User: What chemical problem does this site on spheroidene monooxygenase from Actinomycetes pose for a 63-residue minibinder?

Target: MTHVTLHVWRVPRRAVGSAMLRMAFARHHLRGLRFGKFLGTGTGTTFGPGDADPTRWAALTVSDSPVRLRTWDRIATAHARIDLEPLISRGTWSGRTPFTPTGRKHDGMVLALTRARLRPSRALRFWRAVPSVAGEVAAAPGLLARFGVGEAPIGWQGTVTVWRDAADLTAFAYRQPGHRAAIARTPADRWYAEELFARFAVHGISGDRSVLGWAEGRERS

Starting binder: DEEYKEKVVKNFLAFFKKSFKIFLKAIREMIKEGASKEEIIEAIKNYIKTMKVYYKAFLEELK

In silico complex, binder last:
């Protein structure tokens, strides 16, 4: 059984250096996994260079058994984990295809992950377009959580969004707002050196959802 | 205490070293792809802006 898990931690300011160390030596902490990435996060407001949040960090793990990242748990004041089943996965991440879609239909809560390593010559044009897209995401019906993710301090090129159901994500994805449509019209091979898009069924969220920036249902029981 | 501060400095330097290597690779790729001087300068500005956020966190942790 393959386990896909998104882990998110809030660390106190005094532990930010420890988080930075874990990020710098990620290979040592991810041994034995089928795939693993430690990620910095951003607020998701602009998805730009100044959007970084040094107190919130994430990891994505793909493994044959449940994963505990105790060195992160130890420095965190709060954490959440999201148990995921891949439904759609296109593209590659670090040259690999880390998710094997199950092909199942899923009517419940979904998570969308986008990650792109931009061609450096395209980065400026991409950043100019991103703020309008970020605003459109923030206004989207059914959005429960969003934040930017990145493997390095430059090019916060990934997003995580959590949606009430697949219909809300699909409705947002089919909208052609001016700036989103302009990005889509540029040939994709001209923007990205590598890209990944994945959609997941959310099977459970444990821990403190506030770490995710949870919107609707923050007062839920 | 002094041991704590040394760890904070070491942790930041390790993070900076790795991020700077990634940044230099990106700059070299931009040059190979024919990026303009203006595009390279903007990439540098963006890197500095991001690193300022982490640098401020480092200073707060240091004292």
């Amino acid at each position: 059984m393959t386990h896909v898990t998104l882990h998110v931690w809030r660390v106190p300011r005094r532990a930010v250096g420890s988080a930075m160390l874990r990020m710098a030596f990620a290979r040592h902490h991810l041994r034995g996994l089928r795939f693993g990435k430690f990620l910095g996060t951003g607020t998701g407001t602009t998805f730009g260079p100044g959007d970084a949040d040094p107190t919130r960090w994430a990891a994505l793990t793909v493994s044959d058994s449940p994963v505990r990242l105790r060195t992160w748990d130890r420095i965190a004041t709060a954490h959440a984990r999201i148990d995921l089943e891949p439904l759609i996965s296109r593209g590659t991440w670090s040259g690999r295809t880390p998710f094997t879609p199950t092909g199942r239909k899923h009517d419940g809560m979904v998570l969308a992950l986008t990650r792109a390593r931009l061609r450096p010559s395209r980065a400026l044009r991409f950043w100019r377009a991103v703020p309008s897209v970020a605003g459109e995401v923030a206004a989207a019906p059914g959005l429960l959580a969003r934040f930017g993710v990145g493997e390095a301090p430059i090019g916060w090129q990934g997003t995580v969004t959590v949606w009430r159901d697949a219909a809300d994500l699909t409705a947002f994805a089919y909208r052609q707002p001016g700036h989103r449509a302009a990005i889509a019209r540029t040939p994709a091979d001209r923007w990205y050196a590598e890209e990944l898009f994945a959609r997941f069924a959310v099977h459970g969220i444990s821990g403190d959802r506030s770490v995710l920036g949870w919107a609707e249902g923050r007062e839920r029981s | 205490d002094e041991e704590y501060k040394e760890k904070v400095v070491k942790n930041f330097l390790a993070f900076f070293k790795k991020s700077f290597k990634i940044f230099l690779k990106a700059i070299r790729e931009m040059i190979k792809e024919g990026a303009s001087k203006e595009e390279i300068i903007e990439a540098i500005k963006n890197y500095i802006k991001t690193m300022k956020v982490y640098y401020k966190a480092f200073l707060e942790e240091l004292k």

Reply: The site mixes hydrophobic side chains with exposed backbone and arginines. The binder's two helices must cover the greasy parts without burying polar groups unpartnered. All structures and outcomes here are computed predictions, untested by experiment.

User: What does F15I+F23D+E29M+E33R do?

Reply: Binder Phe15 rests against target Met20, Met23 and Pro153, Phe23 against Ile154, and Glu29 against Pro120, while Glu33 hydrogen-bonds to Ser121. Predicted binding is weaker, with no reliable bound arrangement. Losing two aromatic rings may hurt, but no replacement is tested separately.

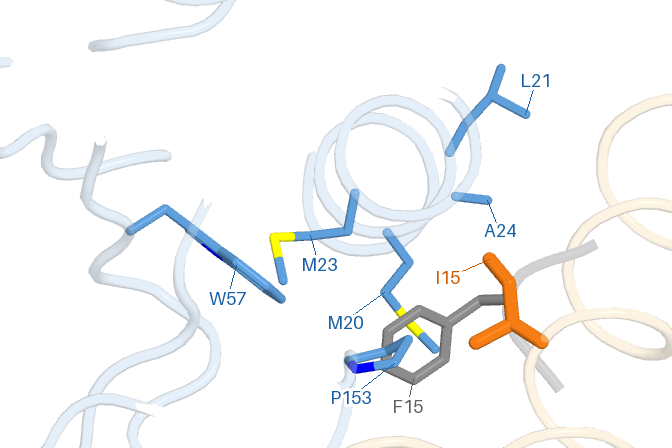
F15I near target Met20, Met23 and Pro153, with the old side chain gray, the new one orange and target residues blue. These views use one predicted model apiece and draw its polar contacts as dashes; only those that persist from model to model count as bonds in the text.

User: And Y54L?

Reply: Binder Tyr54 nestles among target Met20, Ala52, Pro54, Trp57 and Pro153. Predicted affinity decreases, and the binder's placement becomes uncertain. Leucine probably cannot span this hydrophobic patch as the ring does.

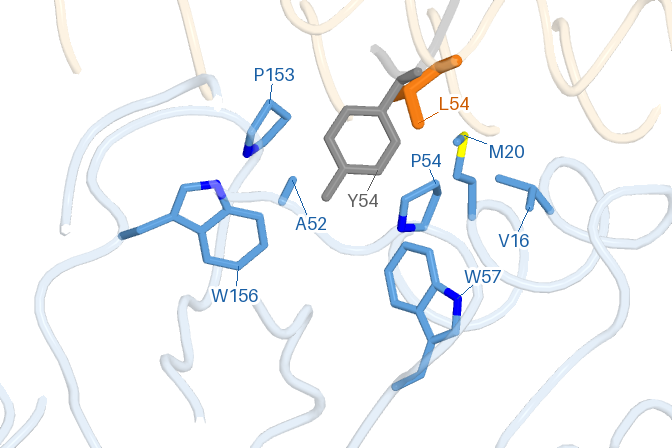
Y54L amid target Met20, Ala52, Pro54, Trp57 and Pro153.

User: What about Y4H?

Reply: Binder Tyr4 hydrogen-bonds to the backbone of target Arg14. With histidine, predicted binding is stronger, and this becomes the working design. His4 only grazes Arg14, so the contacts do not explain the gain.

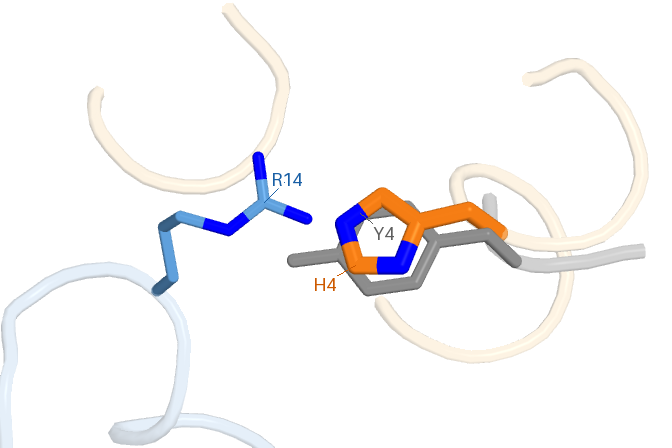
Y4H beside target Arg14.

User: How does N11I fare?

Reply: Binder Asn11 touches target Gly17 and Leu21 and hydrogen-bonds to the Gly17 backbone. Predicted affinity decreases sharply, leaving no dependable complex. Isoleucine cannot make that bond, and its branched shape may fit poorly so near the target's backbone.

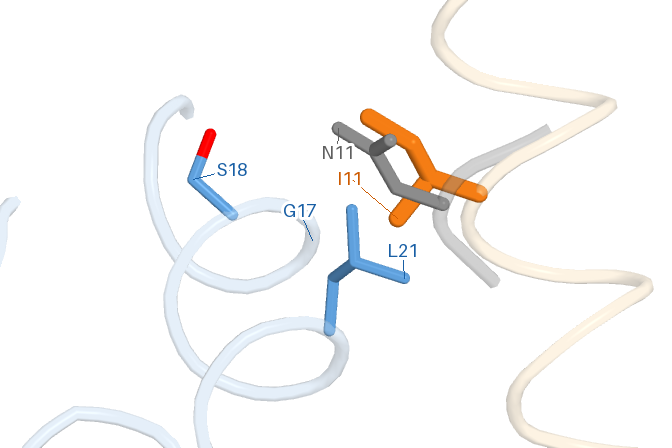
N11I near target Gly17, Ser18 and Leu21.

User: And E39F+E42H+A57M+E61R?

Reply: Binder Glu39 brushes target Ser121 and Leu124, Glu42 meets Leu124, and Ala57 meets Pro54. Glu61 lies along target Arg14 and hydrogen-bonds to the Gly17 backbone. Predicted binding is much weaker, with no clear placement. Arginine could repel Arg14, though any of the four replacements may contribute.

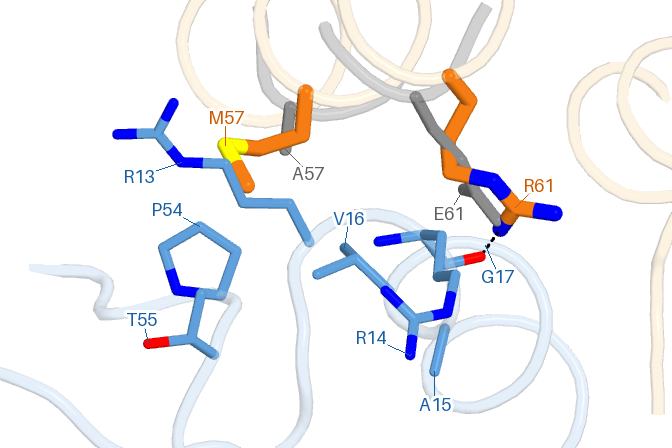
E61R and A57M near target Arg14, Val16, Gly17 and Pro54.

User: What happens with A14V?

Reply: Binder Ala14 makes only glancing contact with target Leu21 and Ala24. Predicted affinity decreases, and the bound arrangement is doubtful. Valine may crowd the gap, and it also favors helices less than alanine does.

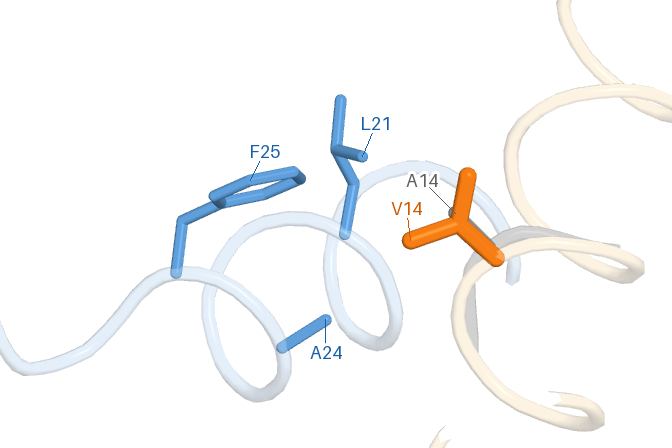
A14V facing target Leu21, Ala24 and Phe25.

User: What about E61D?

Reply: Binder Glu61 contacts target Arg14 and the Gly17 backbone. Shortening it makes predicted binding weaker. Aspartate keeps both interactions, including the hydrogen bond, so the contacts leave the loss unexplained.

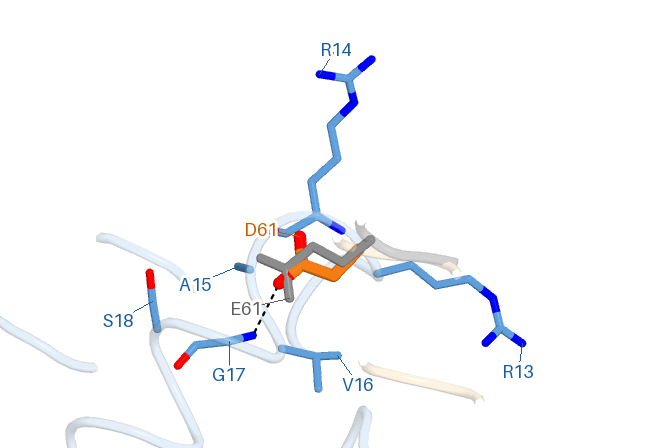
E61D beside target Arg14, Val16 and Gly17.

User: And E61L?

Reply: This replaces the same glutamate next to target Arg14 and Gly17. Predicted affinity decreases greatly, and no convincing complex forms. Leucine has neither the negative charge nor a side-chain hydrogen-bond acceptor, which may explain why it costs more than aspartate.

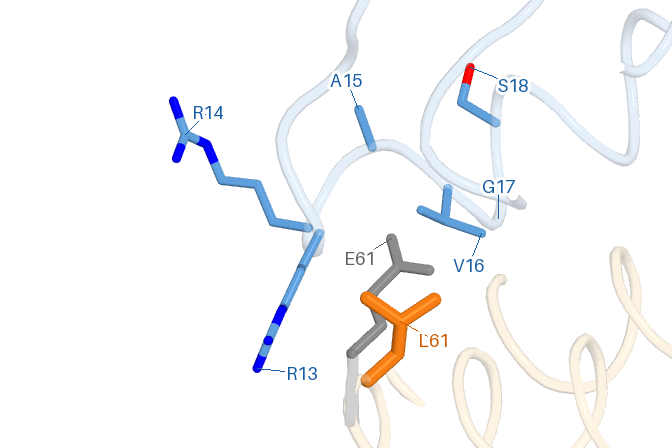
E61L near target Arg14, Gly17 and Ser18.

User: What does E42W do?

Reply: Binder Glu42 leans on target Leu124. Predicted binding is far weaker with tryptophan, and the binder has no settled position. Despite the hydrophobic neighbor, the large ring may not fit here.

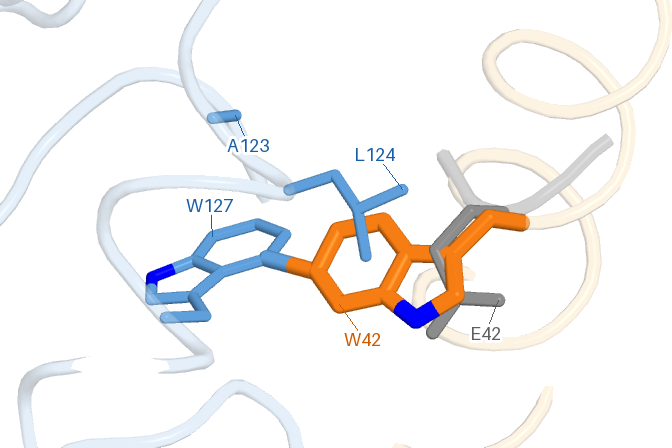
E42W near target Ala123, Leu124 and Trp127.

User: How about N11F+M30Y+E42Q+T50F?

Reply: Binder Asn11 and Thr50 hydrogen-bond to the target backbone at Gly17 and Pro49, respectively, and Thr50 also touches Pro153. Met30 meets target Pro120, and Glu42 meets Leu124. Predicted affinity decreases steeply, without a trustworthy pose. Phenylalanine can make neither hydrogen bond, a plausible cause, but the four effects cannot be separated.

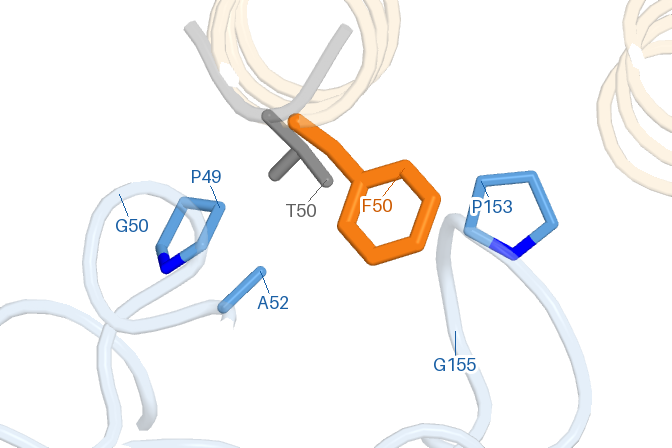
T50F among target Pro49, Gly50, Ala52 and Pro153.

User: And N46M?

Reply: Binder Asn46 sits against target Pro49. Methionine makes predicted binding much weaker and the docking uncertain. A short polar side chain may suit this spot better, though that lone contact hardly explains so large a loss.

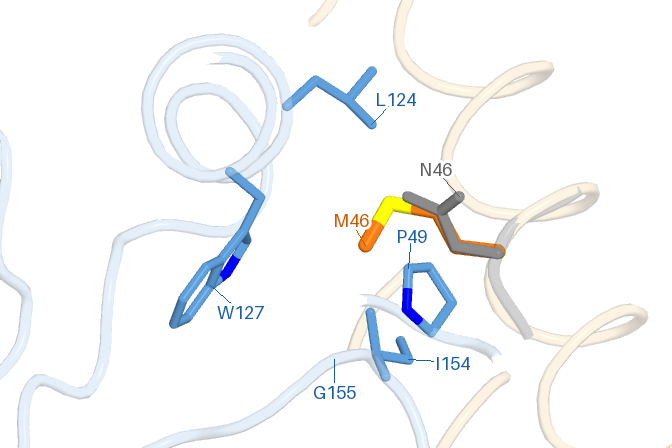
N46M near target Pro49, Trp127 and Ile154.

User: What about K18W?

Reply: Binder Lys18 touches target Ala24 and hydrogen-bonds to its backbone. Predicted affinity increases greatly, and Trp18 joins His4 in the working design. The ring covers target Met23, Ala24, Ala152 and Pro153, bridging a helix and a loop. Burying that hydrophobic surface probably outweighs the lost hydrogen bond.

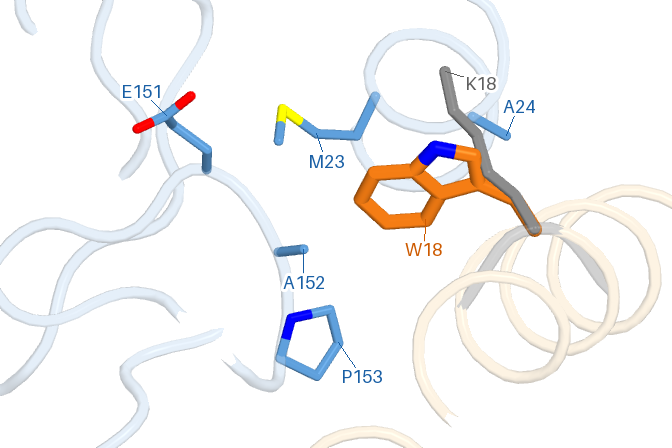
K18W among target Met23, Ala24, Ala152 and Pro153.

User: What does E61D do with Trp18 present?

Reply: Binder Glu61 still touches target Arg14 and bonds to the Gly17 backbone. Again, predicted binding is weaker. Aspartate retains both contacts, so any cost may lie in finer geometry or its lower preference for helices.

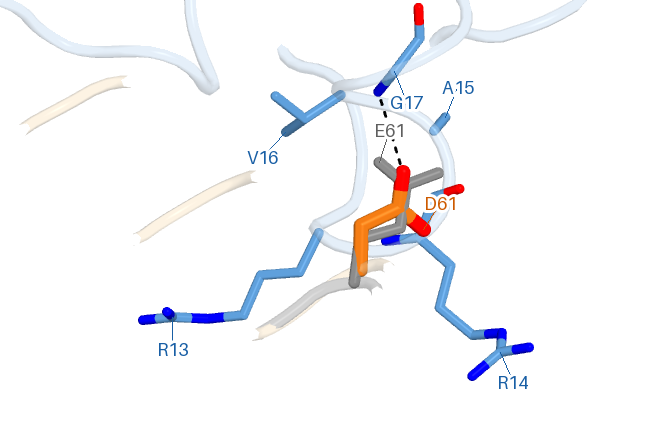
E61D alongside target Arg14, Val16 and Gly17.

User: And I22K?

Reply: Binder Ile22 contacts target Ala152 and Ile154. Predicted affinity is essentially unchanged, and the working design keeps isoleucine. Lysine holds on to Ala152, loses Ile154 and approaches the like-charged target Arg27. Its hydrocarbon stem may partly stand in for isoleucine.

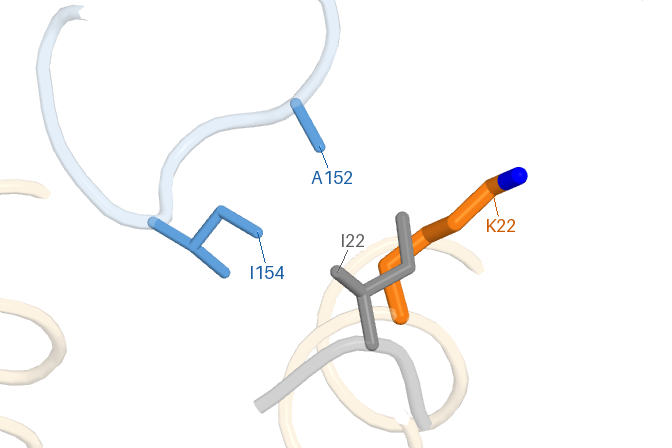
I22K beside target Ala152 and Ile154.

User: How does K7T+M30W+E39V+E61D fare?

Reply: Binder Lys7 has no consistent target contact, Met30 touches target Pro120, and Glu39 skims Ser121 and Arg125. Glu61 has its Arg14 contact and Gly17 bond. Predicted binding is stronger, and all four replacements enter the working design.

Binder Trp30 hydrogen-bonds to the target's Leu118 backbone and lies against Leu118, Pro120, Ala123 and Trp127. Val39 meets target Pro120 and Leu124, while binder Ala35 and Glu42 gain contacts with Pro120 and Trp127, respectively. Thr7 has no lasting contact either, and Asp61 keeps only Arg14. The wider hydrophobic coverage may offset a cost from E61D, which is unfavorable alone, but no single replacement can be credited.

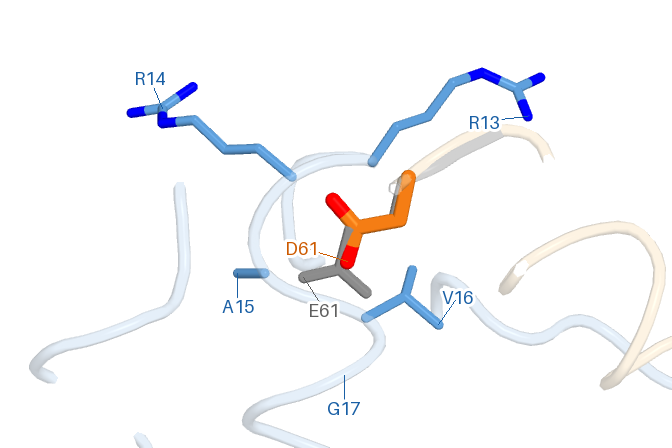
E61D near target Arg13, Arg14 and Gly17.

User: What about V53F?

Reply: Binder Val53 fits against target Gly50, Ala52 and Pro54. Predicted affinity decreases markedly. Phenylalanine touches target Asp51 and Ala52 instead. Binder Tyr47 gains target Pro153, but Phe15 and Trp18 lose it, and Trp18 also loses Ala152. The bulkier ring seems to shift the binder, loosening contacts on its other helix.

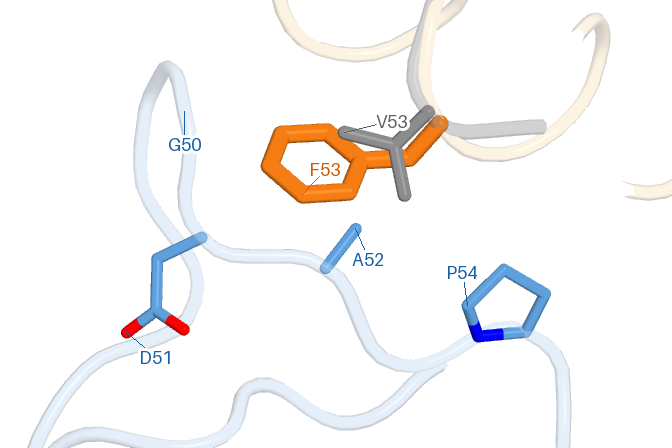
V53F against target Gly50, Asp51, Ala52 and Pro54.

User: Which design is best overall, and what does this target want?

Reply: The best carries Y4H+K7T+K18W+M30W+E39V+E61D, with a confidently modelled interface and much stronger predicted binding than the start.

Its sequence: DEEHKETVVKNFLAFFKWSFKIFLKAIREWIKEGASKEVIIEAIKNYIKTMKVYYKAFLEDLK

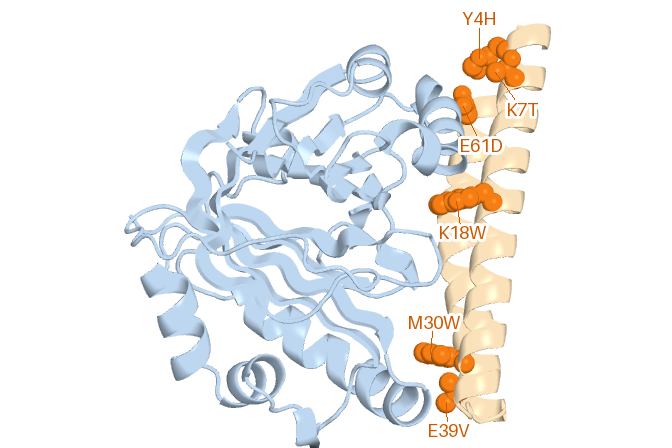
The whole final complex, with the target pale blue, the binder pale orange and side chains that differ from the start as orange spheres.

The predictions favor aromatic side chains at binder positions 15, 18 and 54, covering the hydrophobic surface around target Met20, Met23 and Pro153. Single replacements support Trp18 and Tyr54, while Phe15 is changed only in a group. Binder Trp30 and Val39 cover a second patch around target Pro120, though their support also comes from a combined design.

Around these, the predictions favor compact residues at binder Ala14 and Val53, and polar ones at Asn11, Glu42, Asn46 and probably Thr50, which bonds to the target backbone. Binder position 61 suits an acid beside target Arg14, with glutamate preferred in direct comparisons. Position 4 favors histidine over tyrosine, and position 22 tolerates lysine.

The thing to avoid is adding hydrophobic bulk indiscriminately. It pays where a ring can spread over a nonpolar patch, as at binder position 18, but predicted affinity decreases with the hydrophobic replacements tried alone at 11, 14, 42, 46, 53 and 61.